Target, Virulence factor domain-containing protein: MATYRIIAWRGIPASVEVRDERETVTRELSERFQMLIDSAAMQLGLHEAEAYIEQWSRSEAQERPGPAPQVADAVVAELEERFPEFIGLAFRHS

Starting binder, a nanobody (VHH) numbered sequentially along its chain: EVQLVESGGGVVQPGGSLRLSCAASGFTIKYKFMYWYRQAAGIERELIAAIYGSGVTKYVDSVKGRFTISRDNSENTMYLQMNSLRAEDTGLYYCARLQSIALVLDRPSEDDLSWGQGTLVTVSS

In silico complex, binder last:
Amino acid sequence: MATYRIIAWRGIPASVEVRDERETVTRELSERFQMLIDSAAMQLGLHEAEAYIEQWSRSEAQERPGPAPQVADAVVAELEERFPEFIGLAFRHS
Amino acid sequence: EVQLVESGGGVVQPGGSLRLSCAASGFTIKYKFMYWYRQAAGIERELIAAIYGSGVTKYVDSVKGRFTISRDNSENTMYLQMNSLRAEDTGLYYCARLQSIALVLDRPSEDDLSWGQGTLVTVSS
């Protein structure tokens, strides 16, 4: 049994942190997510240091069966498949 | 293997300028959270400048307006341009990167960073 949290900028995922009894594993999503974050920050005027940092968040913990590395890979794969959804959300002001 | 190699330190008079380089290997610096720290004799290392994943920069007040952090993604190298140097700027300068973006929400400790070896800057008359 592992617990995971999604690290996101204004809801756009950037990485997944997964913990089990033995270890904590962190996986970064592909660079297209960081490209999207950068674009959204610039277009929404959130590119000053304090404003940019304030948009980062860690999700609530969720549980998932399996060891942390396998859970991390699975959660990342699911988020990668949802990339078009994150494009649709990225530029909303509110 | 992640490696950071600083260069460009030296001896300079007050009011002078230096440009530090941090050559990265084992990872691509684009979109990474990277930092410059400095350490004066007998003091803990202190953060002086950061460049975040989006290219957003932050500086501590003591260097704001005098130091500029930047990076050249094609050369995989981060820079610190230091102008109007003062005696108080003397110290060992380190570049560092955040090991994982998840750590952005936990104020980074030294254990959360990958470090270079440091380059010495001496500002003296």

Every structure described here, and every gain, loss or lack of change in binding, was estimated by computation rather than measured.

## Mutant 1: F33W, V56L, L105S

These substitutions touched each of the binder's CDR loops. Phe33 (CDR1) had rested on target Trp56, Val56 (CDR2) on target His47, Ala49 and Tyr52, and Leu105 (CDR3) on target Ile7, Trp56, Ser57 and Arg58. Predicted binding was greatly reduced, and the starting design remained the incumbent, the best so far. The mutant could not be placed reliably on the target. Crowding at 33 or 56, or lost hydrophobic bulk at 105, could have been responsible.

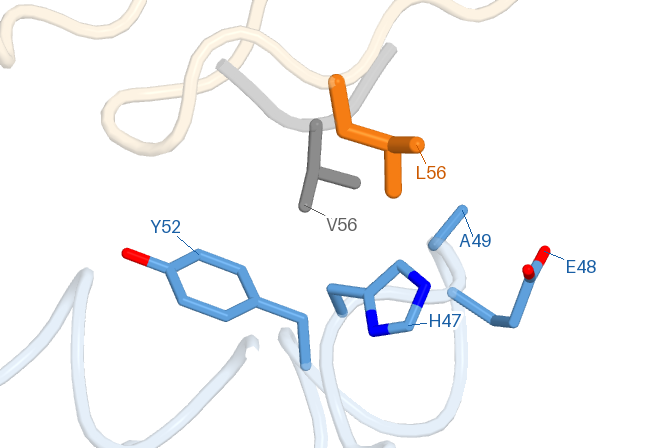
V56L beside target His47, Glu48, Ala49 and Tyr52, with the old side chain gray, the new one orange and target residues blue. Dashes in these pictures mark polar contacts in a single prediction; the discussion ignores those that don't recur across predictions.

## Mutant 2: I29V, K32S, I101L

In CDR1, Ile29 had no steady target contact and Lys32 grazed target Glu28, while Ile101 in CDR3 lay against target Trp56. The combination was predicted to be severely damaging. No dependable binding mode emerged, so effects on loop shape and on direct packing could not be separated.

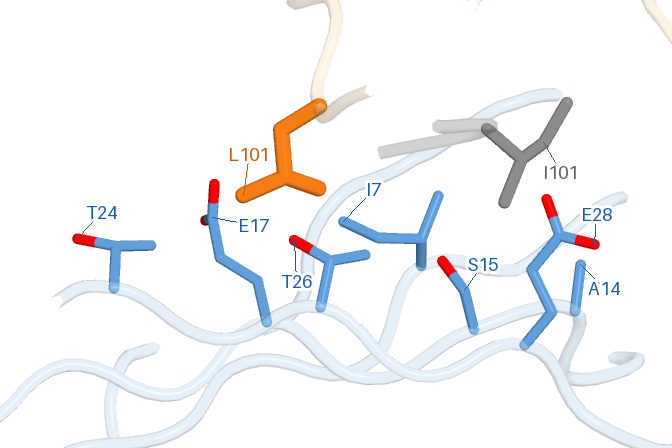
I101L laid onto the incumbent's pose, near target Ile7, Ala14, Ser15 and Glu28.

## Mutant 3: V56L, I101L

Leucine replaced both binder Val56, which met target His47, Ala49 and Tyr52, and binder Ile101, which met target Trp56. This was predicted to impair binding greatly, and the complex became uncertain. Valine and isoleucine branch next to the backbone, whereas leucine branches one carbon further out, so shape may have mattered beyond hydrophobicity at either site.

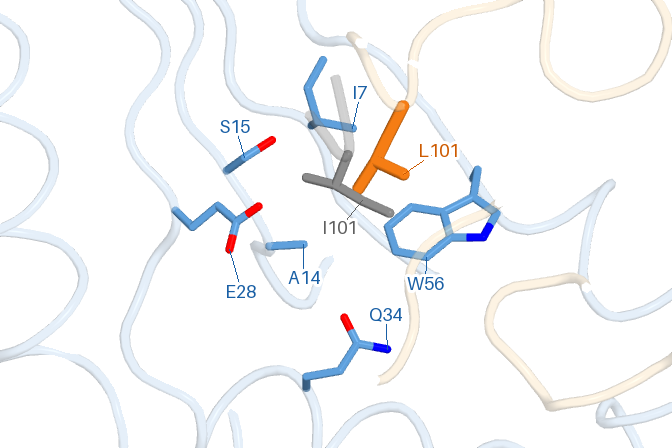
I101L among target Ile7, Ala14, Gln34 and Trp56.

## Mutant 4: F33M, K58Y

Binder Phe33 had contacted target Trp56, and Lys58 in CDR2 had leaned on target Ala49. Predicted binding was reduced, though less drastically than in the earlier mutants. There was no trustworthy pose to inspect. Flexible methionine may have been a poor substitute for a flat ring against tryptophan, but the new tyrosine could also have contributed.

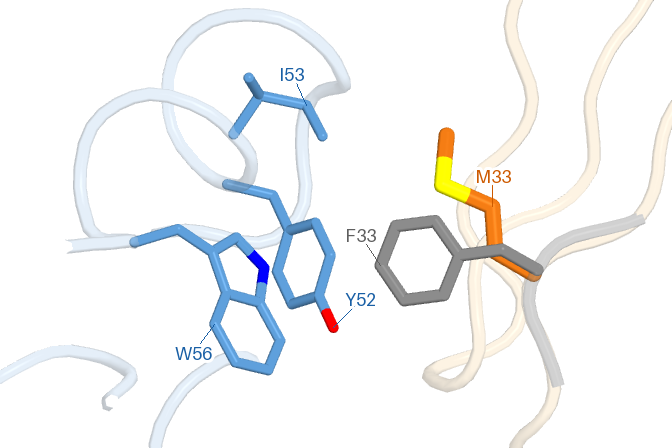
F33M overlaid on the incumbent's pose, with target Tyr52, Ile53 and Trp56.

## Mutant 5: K32H, L105E

Binder Lys32 had only brushed target Glu28, whereas binder Leu105 spanned target Ile7, Trp56, Ser57 and Arg58. Replacing both was predicted to be highly damaging and left the binder's placement unresolved. Glutamate is costly to bury, which plausibly made it unsuitable for this partly hydrophobic patch despite the nearby arginine.

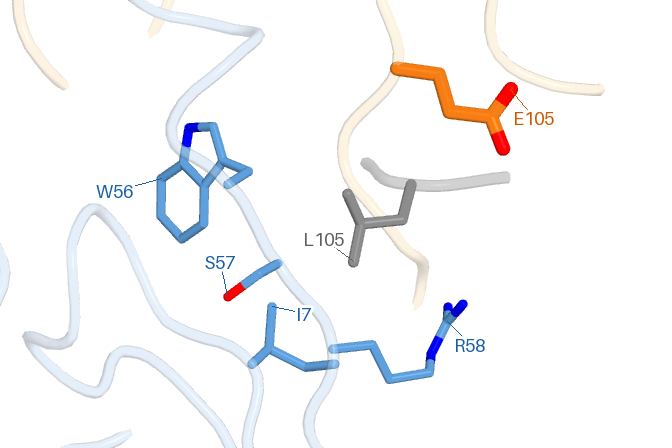
L105E laid onto the incumbent's pose, beside target Ile7, Trp56, Ser57 and Arg58.

## Mutant 6: Y31T, I101E

Tyr31 in CDR1 had stretched across the target's helical residues Glu31, Gln34, Met35 and Asp38, and binder Ile101 had touched target Trp56. Predicted binding was sharply reduced, with no credible complex. Threonine probably could not cover the same helical surface, and glutamate brought charge to a nonpolar contact. Either might have sufficed.

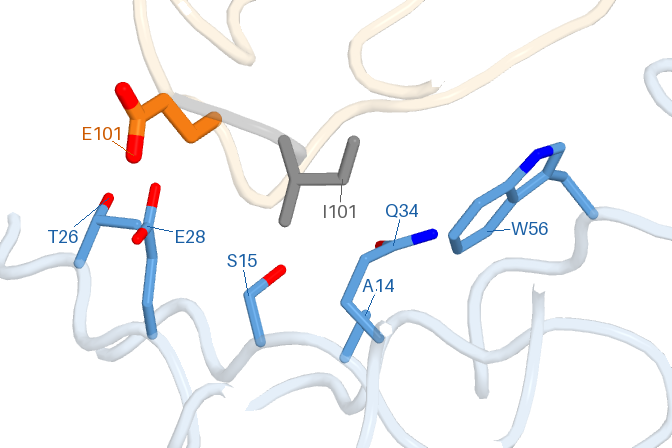
I101E near target Ala14, Glu28, Gln34 and Trp56.

## Mutant 7: K32Y, S54W

Aromatic side chains replaced binder Lys32, at the edge of target Glu28, and Ser54 in CDR2, which sat against target Tyr52. The pair was predicted to impair binding severely. No pose was reliable, but tryptophan may have been too large for the space that serine occupied.

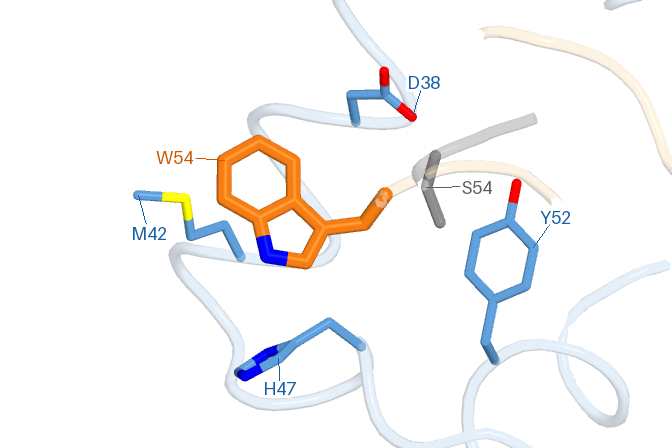
S54W with target Asp38, Met42, His47 and Tyr52.

## Mutant 8: I101L, D112Y

Within CDR3, Ile101 had contacted target Trp56, while Asp112 had no lasting target partner. Predicted binding was greatly reduced, and the binding mode was undefined. Every mutant containing I101L had now fared badly, suggesting that leucine fitted poorly there, although it was never tested alone.

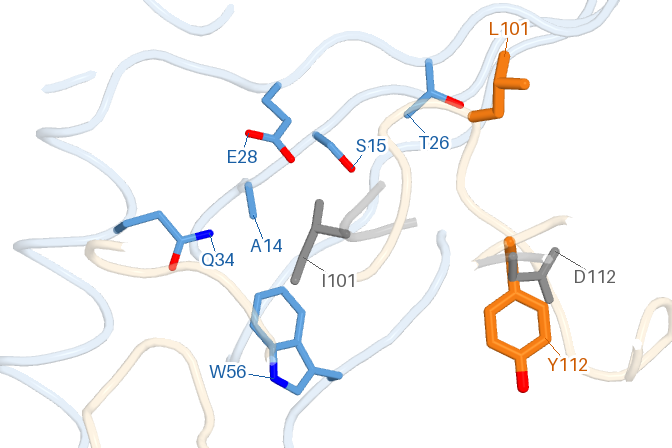
I101L and D112Y overlaid on the incumbent's pose, with target Ala14, Glu28 and Trp56.

## Mutant 9: S100Q, I101A

Binder Ser100 had skimmed target Thr26, next to the contact between binder Ile101 and target Trp56. These substitutions were predicted to be very damaging, leaving the starting design still the incumbent. The new contacts could not be established, though alanine was perhaps too short to reach the tryptophan.

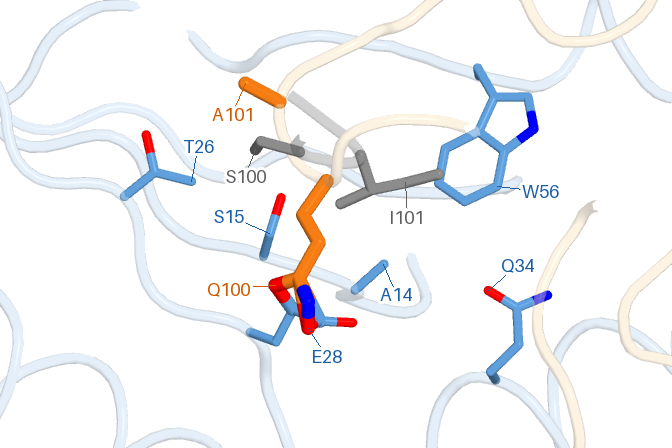
I101A and S100Q near target Thr26, Glu28 and Trp56.

## Mutant 10: S54G, T57I

In CDR2, Ser54 had rested on target Tyr52, and Thr57 had lightly touched target Ala49. Predicted binding was improved, and this mutant became the incumbent.

Binder Gly54 now grazed target Asp38, and binder Ile57 remained marginal to target Ala49. Further away, binder Ile101 took over from Leu105 in contacting target Ile7, and binder Asp106 lost its salt bridge to target Arg58. These contacts did not clearly explain the gain, though glycine may have let the loop settle more comfortably.

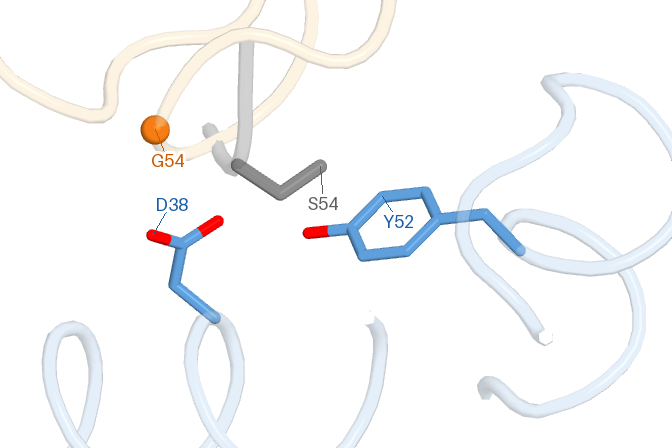
S54G beside target Asp38 and Tyr52.

## Mutant 11: V56N, I101V

Binder Val56 had nestled against target His47, Ala49 and Tyr52, and binder Ile101 now reached target Ile7 and Trp56. The mutant was predicted to impair binding greatly relative to the new incumbent, and it lacked a convincing pose. Polar asparagine may have suited valine's niche poorly, but this pair could not separate that effect from the shortening at 101.

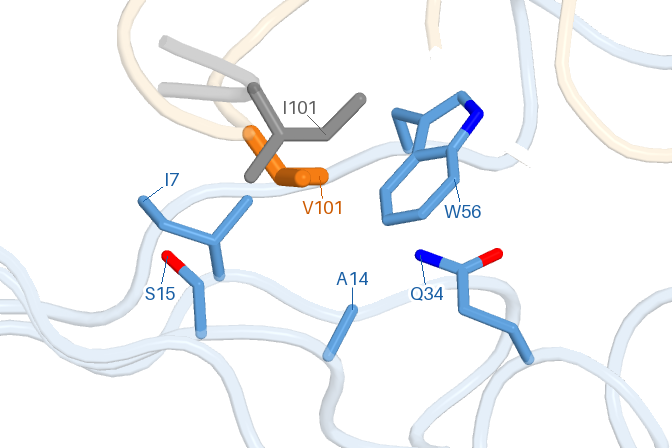
I101V among target Ile7, Ala14, Gln34 and Trp56.

## Mutant 12: G53P, L113F

Gly53 in CDR2 had made only glancing contact with target Tyr52, and Leu113 in CDR3 had no steady contact. The pair was predicted to be advantageous, and both substitutions were carried forward.

Binder Pro53 pressed against target Gln34, while binder Phe113 still lacked a target partner. Binder Leu105 regained target Ile7, and binder Asp106 regained its salt bridge to target Arg58. In exchange, binder Lys30 lost a salt bridge to target Glu31, and binder Lys58 and Ile101 eased away from target Ala49 and Ile7, respectively. Proline may have both added packing and stiffened CDR2, although an indirect contribution from Phe113 remained possible.

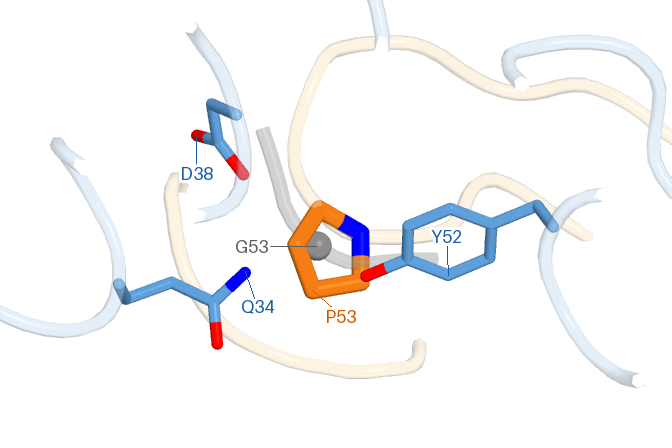
G53P with target Gln34, Asp38 and Tyr52.

## Mutant 13: K32Q, D106F

In the incumbent, binder Lys32 formed a salt bridge with target Glu28, and binder Asp106 formed another with target Arg58. With both charges removed, predicted binding was greatly reduced.

The new residues merely brushed those partners. Binder Ala102 also lost its backbone hydrogen bond to target Arg58, and binder Leu105 lost target Ile7. One or both charge pairs probably helped hold the loops against the target's strands in this design.

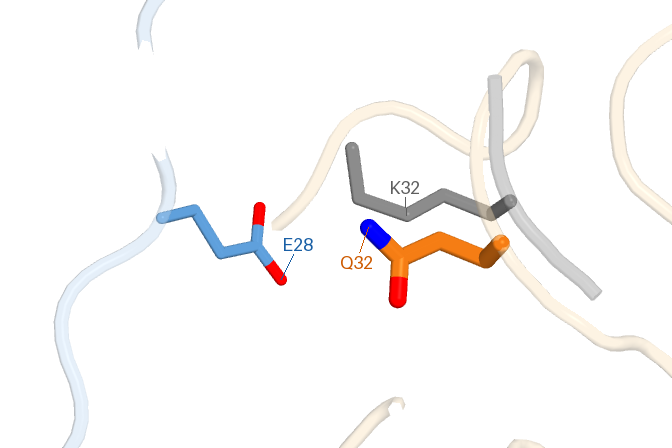
K32Q beside target Glu28.

## Mutant 14: F33T, V56A

Smaller residues replaced binder Phe33, which now lay against target Tyr52 and Trp56, and binder Val56, which met target His47, Ala49 and Tyr52. This was predicted to be severely damaging. No reliable complex remained, possibly because both substitutions withdrew hydrophobic surface from around target Tyr52.

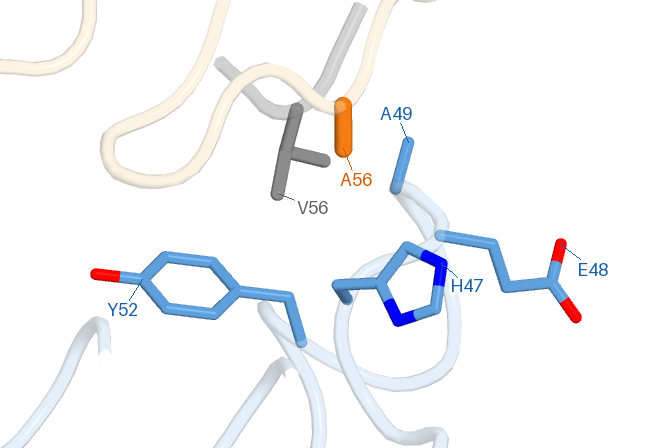
V56A near target His47, Glu48, Ala49 and Tyr52.

## Mutant 15: S100N, S109G

In CDR3, Ser100 had grazed target Thr26 and Glu28, and Ser109 had no consistent target contact. Predicted binding was essentially unchanged, so the incumbent stayed. Binder Asn100 sat more fully against target Thr26, and binder Gly109 gained no partner. The closer contact brought no evident net benefit.

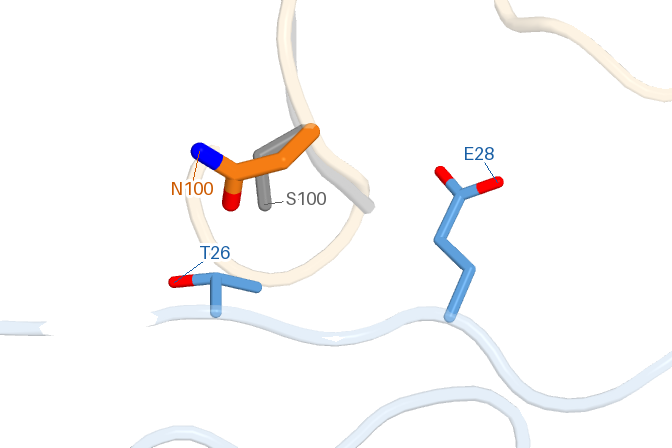
S100N with target Thr26 and Glu28.

## Mutant 16: G54A, S100N

Binder Gly54 had by now formed a backbone hydrogen bond to target Asp38, while binder Ser100 lay at the fringe of target Thr26 and Glu28. The substitutions were predicted to be tolerated, without displacing the incumbent. Binder Ala54 rested on target Asp38, and binder Asn100 again met target Thr26. Position 54 apparently had room for a methyl group, whose packing may have offset the lost hydrogen bond.

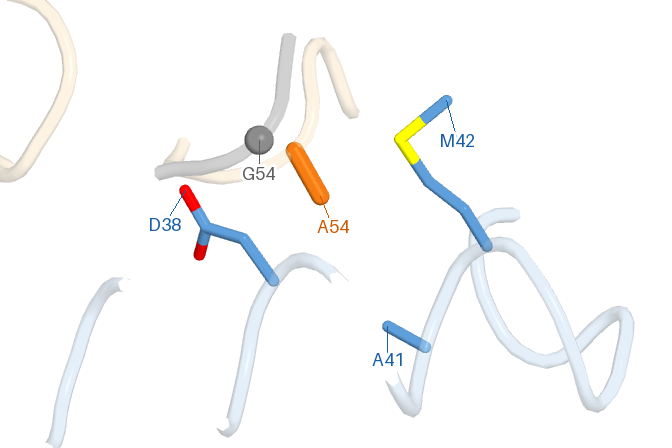
G54A beside target Asp38, Ala41 and Met42.

## Mutant 17: S100N, I101V, V104I

In CDR3, Ser100 had skimmed target Thr26 and Glu28, Ile101 had contacted target Ala14, Glu28 and Trp56, and Val104 had touched target Trp56. Together, the substitutions were predicted to improve binding, and all three entered the incumbent.

Binder Asn100 met target Thr26, binder Val101 kept only target Trp56, and binder Ile104 reached both Ile53 and Trp56 of the target. Binder Asp106 also came near target Glu17, a potentially repulsive pairing. Because S100N had appeared in two neutral mutants, the redistribution of hydrophobic bulk at 101 and 104 was the likelier cause, although neither substitution was isolated.

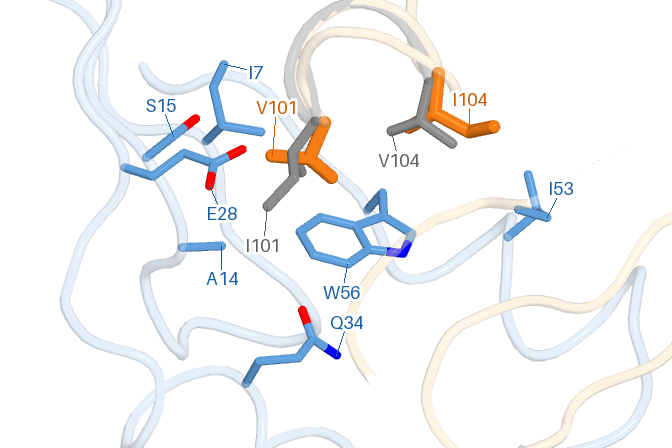
I101V and V104I among target Ala14, Glu28, Ile53 and Trp56.

## Mutant 18: K58L, A102L

Binder Lys58 had only brushed target Ala49. Binder Ala102 had fitted against target Ile7 and Glu17, with a backbone hydrogen bond to target Arg58. Predicted binding was sharply reduced.

Binder Leu58 remained marginal. Binder Leu102 kept the hydrogen bond and target Ile7, but exchanged target Glu17 for Thr26, which binder Asn100 lost. The larger side chain may have displaced its CDR3 neighbors, and the separation of binder Asp106 from target Glu17 evidently did not compensate.

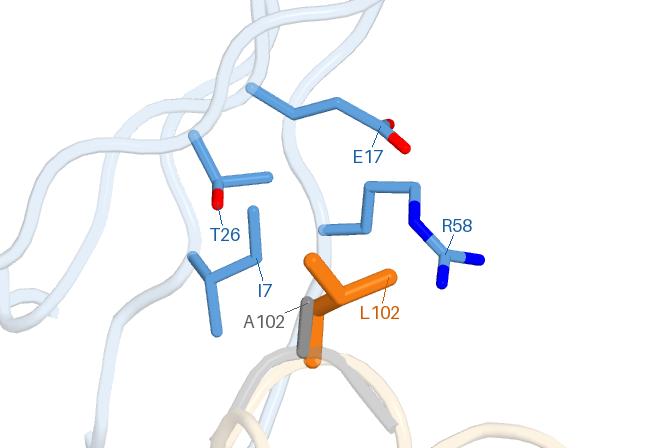
A102L with target Ile7, Glu17, Thr26 and Arg58.

## Mutant 19: N100D, S109D, D111A

Binder Asn100 had lain against target Thr26, while Ser109 and Asp111 in the same loop had no steady target contacts. The combination was predicted to be highly damaging, and the incumbent was retained. The pose was uncertain. Repulsion between binder Asp100 and target Glu28 was one possible cause, and an altered CDR3 conformation was another.

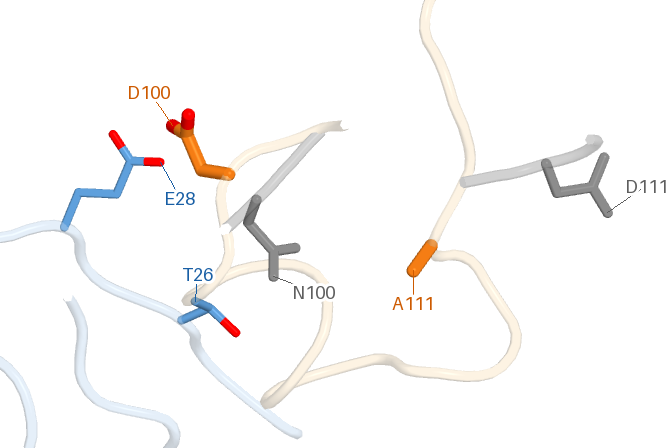
N100D and D111A laid onto the incumbent's pose, with target Thr26 and Glu28.

## The overall best design

Mutant 17 was the best design, with predicted binding greatly improved over the start. It carried G53P, S54G, T57I, S100N, I101V, V104I and L113F.

Its sequence: EVQLVESGGGVVQPGGSLRLSCAASGFTIKYKFMYWYRQAAGIERELIAAIYPGGVIKYVDSVKGRFTISRDNSENTMYLQMNSLRAEDTGLYYCARLQNVALILDRPSEDDFSWGQGTLVTVSS

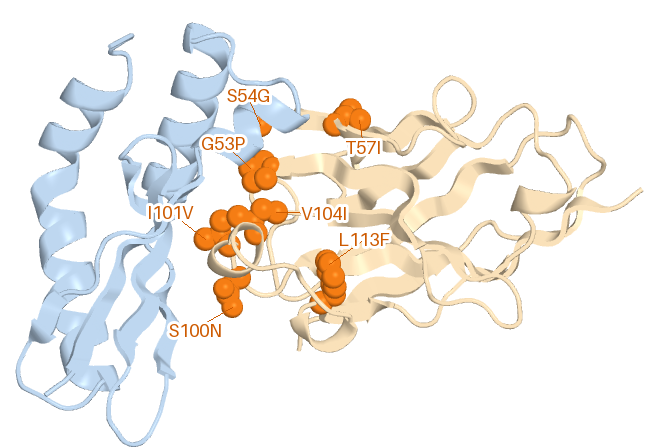
The whole final complex, with the target pale blue, the binder pale orange and side chains that differ from the start as orange spheres.

## What the predictions favored

The predictions favored closely fitted hydrophobic cover for the target's aromatic residues. Binder Phe33, Val101, Ile104 and Leu105 surrounded target Trp56, while binder Phe33, Tyr52 and Val56 met target Tyr52. Along the helical surface around target Gln34 and Asp38, the best design used binder Tyr31, Pro53 and a small residue at 54, where glycine and alanine both appeared acceptable. Complementary charges completed the interface, pairing binder Lys32 with target Glu28 and binder Asp106 with target Arg58, beside the backbone hydrogen bond from binder Ala102.

Since substitutions always came in groups, the warnings for individual binder positions were tentative. The predictions argued against bulky residues at 54 or 102, acids at 100, 101 or 105, smaller or more polar replacements at 31, 33 or 56, and removal of both salt bridges. Even leucine appeared unsuitable at 56 and 101, where the predictions favored side chains branched next to the backbone: valine at 56, and valine or isoleucine at 101.